# Minibinder design review: a Nocardia cupin domain-containing protein

The target was a cupin domain-containing protein from Nocardia.

Target sequence: MTFSYHGRRYGFRPNPAPATRTASRILLRFGLARWEFVLRQTVVAPGGQSGWHYHDGTLFVLVTGGALDHPKADCTPVTIRPWRIFREPSGPGHAHLARNSGARPLTLTVVYVNPKGSPLSRSIPPPACAGEPSARDPGH

Starting binder: MEEPTQVDSDDDPNVPIRFRNASGEIVEIPPAFRRFATDGMTLEEDGVVFIFRDGKWWIIRPAA

Predicted complex (target, then binder):
Amino acid sequence: MTFSYHGRRYGFRPNPAPATRTASRILLRFGLARWEFVLRQTVVAPGGQSGWHYHDGTLFVLVTGGALDHPKADCTPVTIRPWRIFREPSGPGHAHLARNSGARPLTLTVVYVNPKGSPLSRSIPPPACAGEPSARDPGH
Amino acid sequence: MEEPTQVDSDDDPNVPIRFRNASGEIVEIPPAFRRFATDGMTLEEDGVVFIFRDGKWWIIRPAA
Repeated sequence: MTFSYHGRRYGFRPNPAPATRTASRILLRFGLARWEFVLRQTVVAPGGQSGWHYHDGTLFVLVTGGALDHPKADCTPVTIRPWRIFREPSGPGHAHLARNSGARPLTLTVVYVNPKGSPLSRSIPPPACAGEPSARDPGH
Repeated sequence: MEEPTQVDSDDDPNVPIRFRNASGEIVEIPPAFRRFATDGMTLEEDGVVFIFRDGKWWIIRPAA
């Protein structure tokens, strides 16, 4: 409730939820000018999830197996099937979750186009629509 | 300086991989990661970070 102006008040000061059942490996990483390009493979076991987060860079994501349950910050349900590529926009207004609600492993190939020096992702608490009060003003 | 704690090496593909972290708690890794394990892969499970090395999963960041 009071959290909306300060973005961190949810009874107990919760940390962002950690990823569960999520494995990854960086296959390629190189810089060019102000950008860093990263090729990363990710596997999420059934019931696993990435934790809510956003990126400083733009991502290109290819689902290579399973189905990606990919709710946006307003919790709009989105499911992305294998051999579909999509672009993930940057910025705290584009927070999202990668979740495996299916019974098969979810596999992704991800290309990051990231500002040099930035982390590949920034974790946030779940949004309010996910059953917890959360900061909806991550803009800064 | 990381001090990996050895993960249970049971090879049954249907049994979760179990390990004891530094605090003595038992943590389980889904059995799907037996198949996808590759040297250098990192795995996150509820704040614990593992790395696959030398044919096994090792804890490199224990739970808080």

All structures and effects on binding here were computed from a model's assessment of the interface, not measured.

## The binder's helix and neighbouring strands

The first variant combined F33A, T42S and E45Y, and the model predicted a weaker interface than the starting design's. The edits removed an aromatic ring from the binder's helix and changed two side chains on its fourth strand. Neither design could be placed reliably on the target, so contacts could not explain the difference. The start remained the running best.

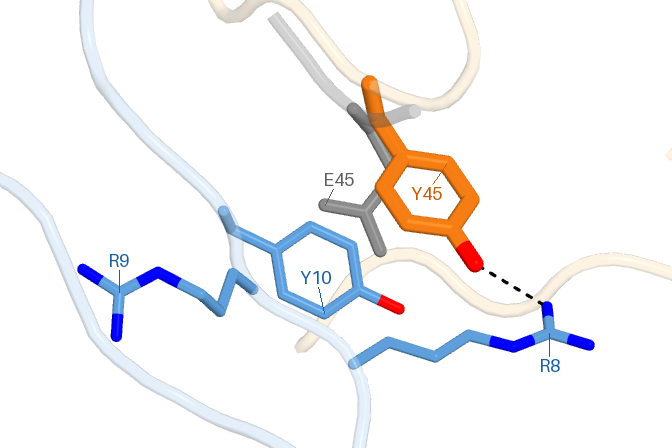
E45Y near target R8, R9 and Y10, with the old binder laid onto the new pose, the old side chain gray, the new one orange and target residues blue. In every panel, a dashed line is a polar contact in that particular model; only those that persist from model to model count as bonds in the text.

Next came A32I alone, and the computed verdict was a greatly improved binder. With alanine at this helix position there had been no dependable pose; isoleucine now rested against target A45 and P105. Its larger, branched side chain probably covered a nonpolar patch that a methyl group could not reach well. A32I was carried forward in the new running best.

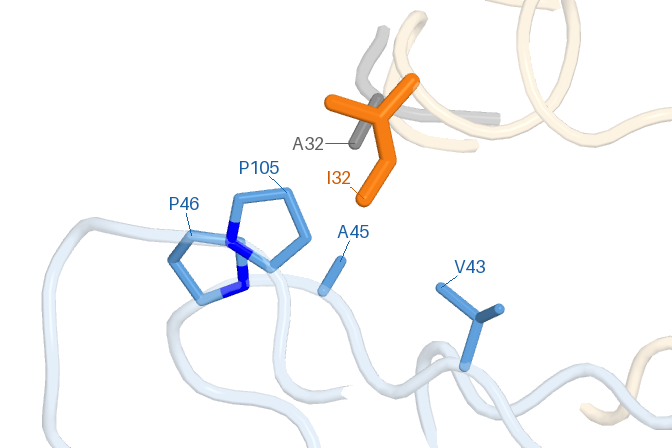
A32I beside target V43, A45, P46 and P105.

For the variant with F33S, M41Q and E45A, the predicted strength of binding shrank sharply. Binder F33 had lain against target R21, A23, V43 and A45, binder M41 had covered target A23 through R25, and binder E45 had hydrogen-bonded to the backbone of target R21. The variant had no reliable placement and was dropped. Making two hydrophobic side chains polar was a plausible cause, though inseparable from the removal of the glutamate.

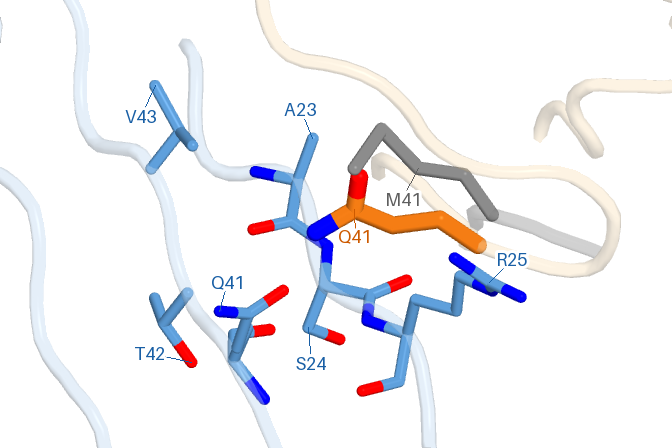
M41Q laid onto the earlier pose, near target A23, S24 and R25.

According to the prediction, T42H, L43T and E45W made the binder far worse at holding the target. All three lay on the fourth strand, where T42 had paired backbone to backbone with target S24, L43 had leaned on target R21 through A23, and E45 had bonded to target R21. The model could no longer settle the complex. Less hydrophobic surface at binder position 43, or bulky rings nearby, may have upset the strand pairing. None was kept.

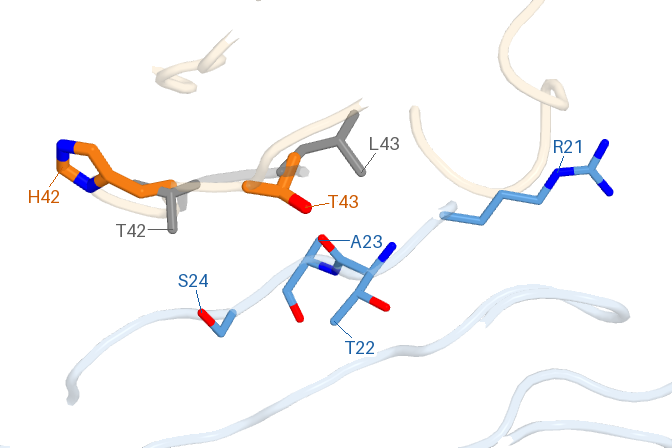
L43T and T42H laid onto the earlier pose, along target R21 through S24.

Swapping in V27A gave a binder predicted to be weaker. Neither side chain at this third-strand position touched the target consistently. Elsewhere, binder E45 gained packing and a salt bridge with target R21, but binder I32, F36 and M41 lost contact with target A45, P105 and S24, respectively. The valine, which was retained, may have supported the binding face indirectly.

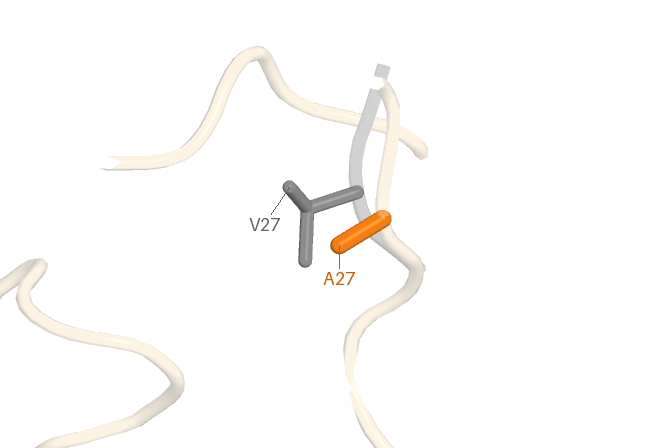
V27A with the old binder laid onto the new pose and no target residue near enough to draw.

With I32F, E44Q and E45F, the model predicted a much weaker interface. Binder I32 had met target A45 and P105, while E44 had touched target A19 and paired with the backbone of target R21 and T22. No trustworthy pose remained, and the edits were discarded. A ring might have fitted poorly at binder position 32, and phenylalanine at 45 had no polar group to offer target R21, but neither edit was tested alone.

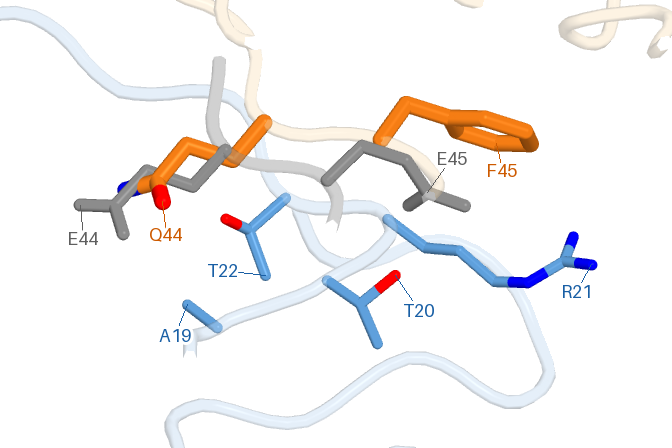
E44Q and E45F beside target A19 through T22.

The following variant carried F33L, D39A and E45Q, and its computed verdict was a severely impaired binder. It changed the ring lying across target R21, A23, V43 and A45, a loop residue whose backbone had bonded to target R25, and the acid bonded to target R21. With the new placement uncertain, one possible reading was that leucine could not replace phenylalanine's broad, flat face. The A32I design remained the running best.

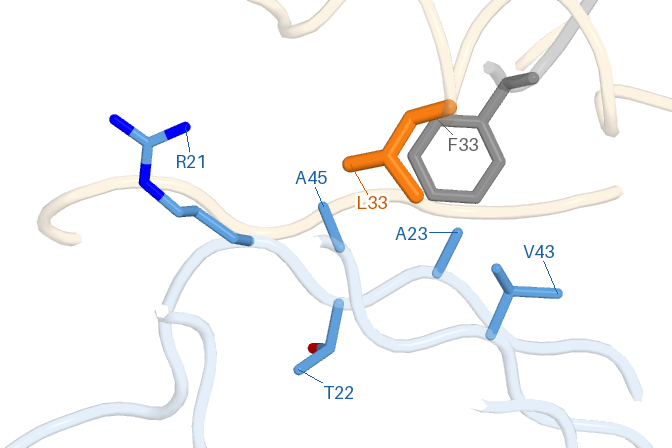
F33L among target R21, T22, A23, V43 and A45.

## The fourth strand and its surroundings

For the variant with P4L, F19Y and E45D, the predicted strength of binding grew. Binder positions 4 and 19, on the first and second strands, had no persistent target contact before or after. D45 kept glutamate's hydrogen bond to the backbone of target R21, and binder I60 newly touched target F3. The shorter acid may have held that bond with less flexibility, or the other edits may have adjusted the fold. All three joined A32I in the running best.

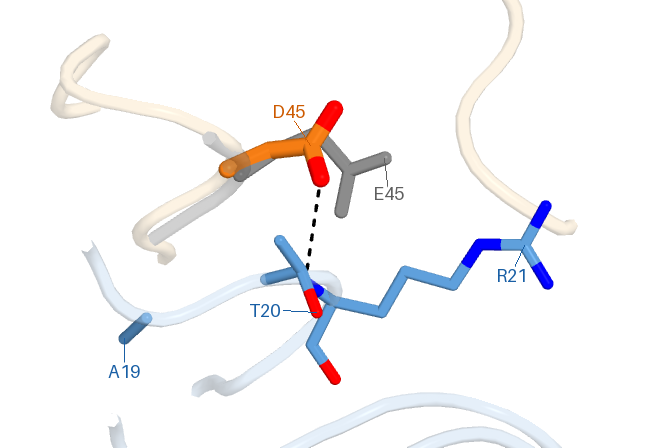
E45D near target A19, T20 and R21, with the old binder laid onto the new pose.

According to the prediction, E44H made the binder about as good at holding the target as before. Histidine kept the backbone hydrogen bonds to target R21 and T22 but gave up the contact with target A19. The pose shifted, and binder I60 left target F3. This position seemed to work mainly through its backbone, with little need for a negative charge. The running best was unchanged.

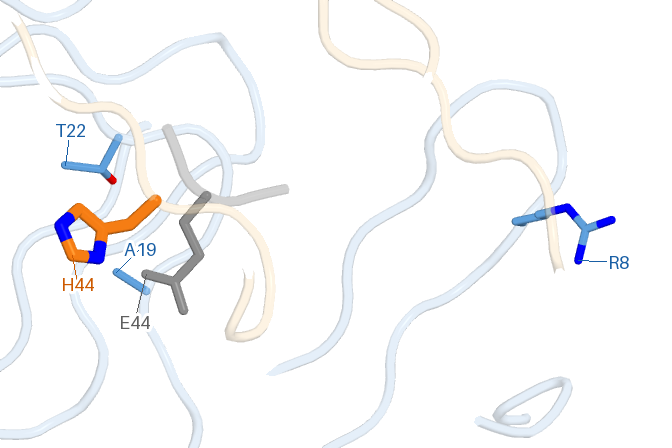
E44H near target R8, A19 and T22.

Swapping in I32M, T42Y and E44T produced a much weaker predicted binder. The original residues had supplied the helix contact with target A45 and P105 and backbone pairing with target S24, R21 and T22. The variant could not be positioned with confidence and was set aside. Flexible methionine may have fitted less snugly than isoleucine, or the new side chains may have crowded the paired strands.

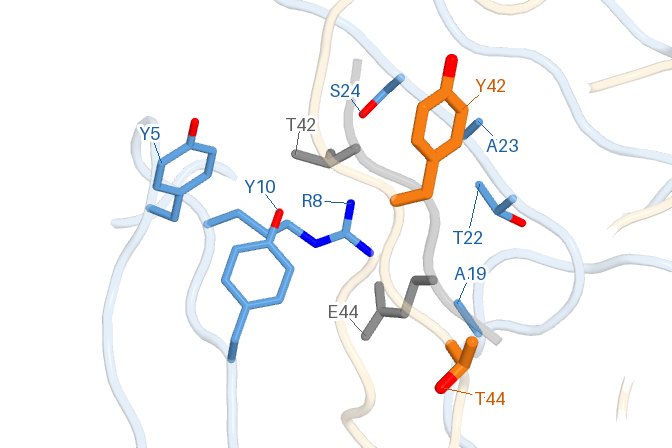
T42Y and E44T laid onto the earlier pose, near target Y5, R8, Y10, A19 and T22 through S24.

The model indicated that E44Q, V49L and R53Y together weakened the interface. Q44 preserved glutamate's contacts. On the binder's fifth strand, however, L49 lost valine's packing against target Y10, and Y53 lost arginine's hydrogen bond to target Y5. Binder F36 also left target P105, and binder D46 lost its backbone bond with target A19. This suggested, without isolating them, that the fifth-strand edits were responsible. The variant was not kept.

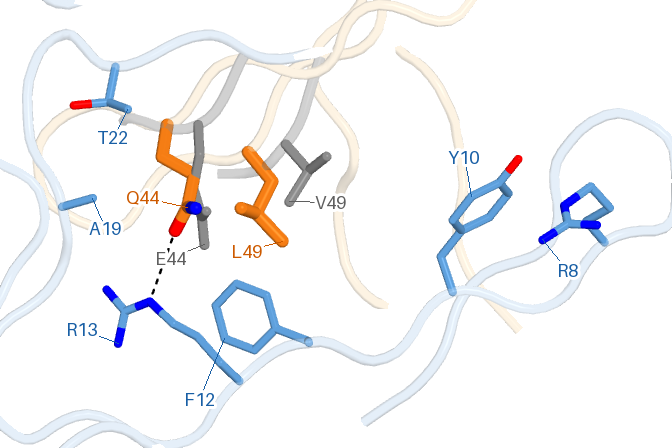
E44Q and V49L with target R8, Y10, F12, R13, A19 and T22.

For E44D alone, the computed verdict was a roughly equivalent binder. Like histidine, aspartate maintained the backbone pairing with target R21 and T22 without touching target A19. Binder M41 lost target S24, and binder I60 again lost target F3, which suggested that the F3 contact contributed little. The running best kept E44.

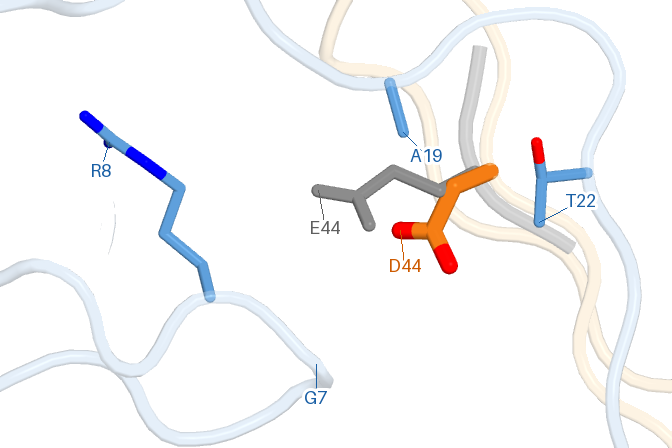
E44D near target G7, R8, A19 and T22.

For the variant with E2F, M41E and R53W, expected binding fell steeply. Binder E2, in the N-terminal loop, had only grazed target Y5, to which binder R53 had hydrogen-bonded. Binder M41 had lain along target A23 through R25. No dependable complex emerged, and the edits were dropped. Burying a carboxylate beside target A23 could have been costly even with target R25 nearby, although the new aromatics might also have interfered.

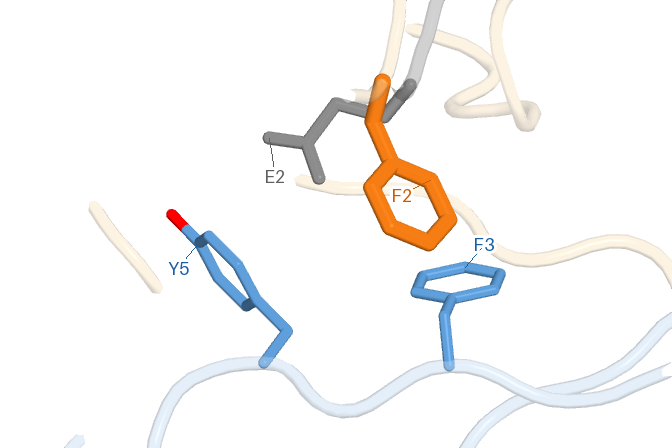
E2F laid onto the earlier pose, near target F3 and Y5.

The prediction for E28D, T38P and D45F was a binder far worse at holding the target. Binder E28 had made no lasting contact, but loop residue T38 had both touched and hydrogen-bonded to target R25, and D45 had bonded to the backbone of target R21. The new pose was unresolved. Proline and phenylalanine lack hydrogen-bonding side chains, so both ends of the fourth strand may have loosened. The running best stood.

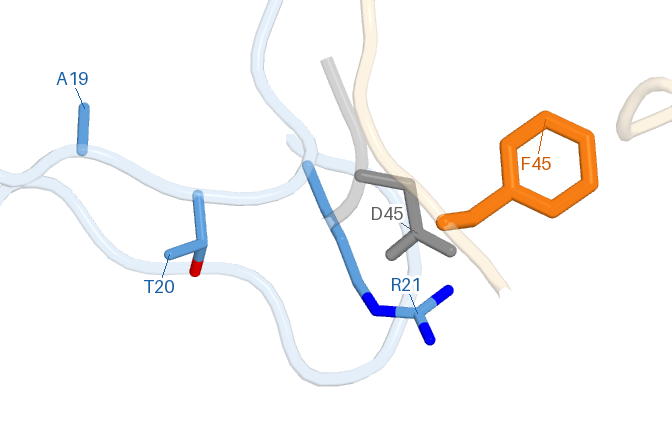
D45F beside target A19, T20 and R21.

## Packing along the target's strand

Swapping in F36N, L43V and E44H gave a binder predicted to be stronger. Helix residue F36 had touched target V43, P105 and T107, whereas asparagine made no consistent contact. Of leucine's partners, target R21 through A23, valine kept only A23. H44 preserved the backbone pairing but not the contact with target A19. Binder P30 left target R21 and A45, and binder I32 left target A45, while binder E28 gained a salt bridge with target R21.

So much lost packing did not readily explain a gain, though smaller side chains may have let the binder settle where the salt bridge could form. E44H alone had been neutral, which pointed to the other edits or to the combination. All three entered the running best.

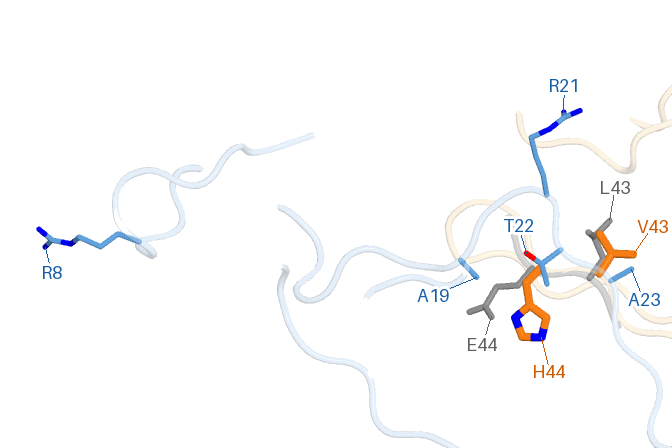
E44H and L43V with target R8, A19, R21, T22 and A23.

The model predicted that E25D, E28Y and M41V greatly weakened the interface. On the binder's third strand, position 25 still had no regular target partner, and tyrosine at 28 gave up the salt bridge with target R21. Valine at 41 touched target R25 instead of target A23, where methionine had rested. Either change in contacts could have mattered, and the variant was discarded.

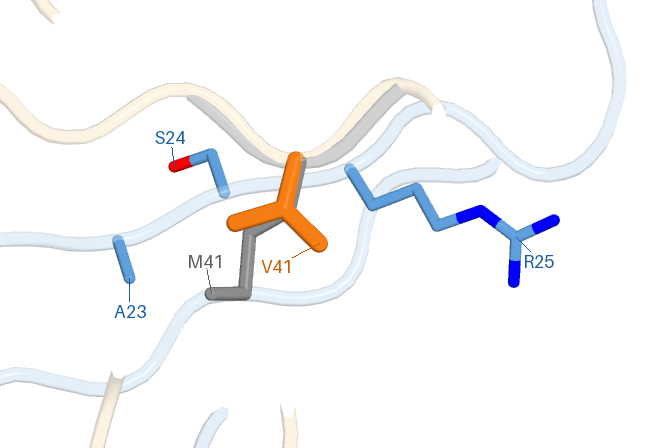
M41V beside target A23, S24 and R25.

M41A was then tried alone, and the computed verdict was a severely impaired binder. Alanine, like valine, touched target R25 rather than A23. Binder E28 lost its salt bridge, I32 left target P105 and F33 left target T22, although D45 gained packing against target R21. Methionine's long, nonpolar chain apparently helped seat the wider interface, a reading consistent with the glutamine, glutamate and valine variants. M41 stayed.

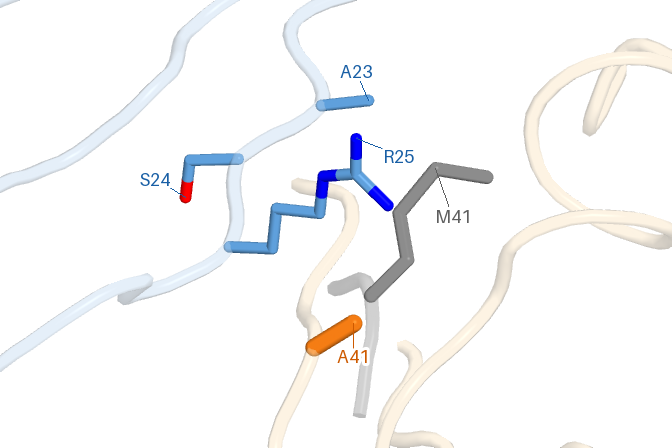
M41A beside target A23, S24 and R25.

For the variant with T38P, H44Q and D46E, the predicted strength of binding shrank greatly. The contacts did not explain this. Binder P38 still touched target R25, Q44 kept the backbone pairing and added target A19, and loop residue E46 kept the backbone bond with target A19 while adding target T20. Proline may have strained its loop, as both variants containing T38P fared poorly, but it was never isolated. These edits were not adopted.

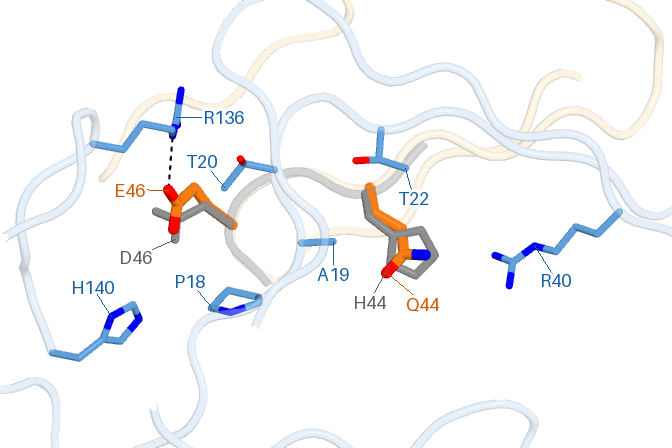
H44Q and D46E near target P18, A19, T20 and T22.

## The whole interface

The best design overall carried P4L, F19Y, A32I, F36N, L43V, E44H and E45D. It was predicted to bind far better than the start, with a confidently modelled interface.

Final binder: MEELTQVDSDDDPNVPIRYRNASGEIVEIPPIFRRNATDGMTVHDDGVVFIFRDGKWWIIRPAA

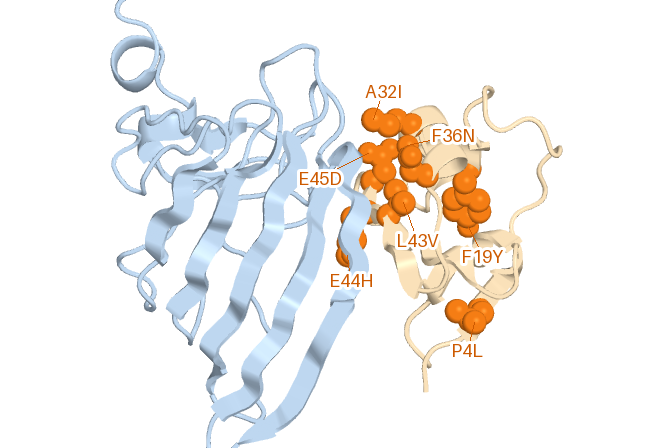
The final complex, with the target pale blue, the binder pale orange and side chains that differ from the start as orange spheres.

The predictions favored a binder strand running along target A19 through S24, with backbone hydrogen bonds from binder T42 to target S24, H44 to target R21 and T22, and D46 to target A19. Binder position 44 accepted glutamate, histidine or aspartate about equally. An acid at binder position 45 bonded to the backbone of target R21, and every variant without one fared worse, though always alongside other edits.

Around that strand, they favored nonpolar side chains on the binder: isoleucine at 32 against target P105, methionine at 41 and valine at 43 over target A23, and phenylalanine at 33 across target R21 through A23, V43 and A45. Single edits supported I32 and M41 most directly. Binder E28 added a salt bridge with target R21, and binder T38 rested against target R25.

The predictions argued against shortening binder M41, or trimming binder V27 despite its lack of direct contact. More tentatively, since the evidence came from combined edits, they disfavored replacing binder F33 or R53, and placing polar residues at 41, aromatic rings at 42 or 45, or proline at 38.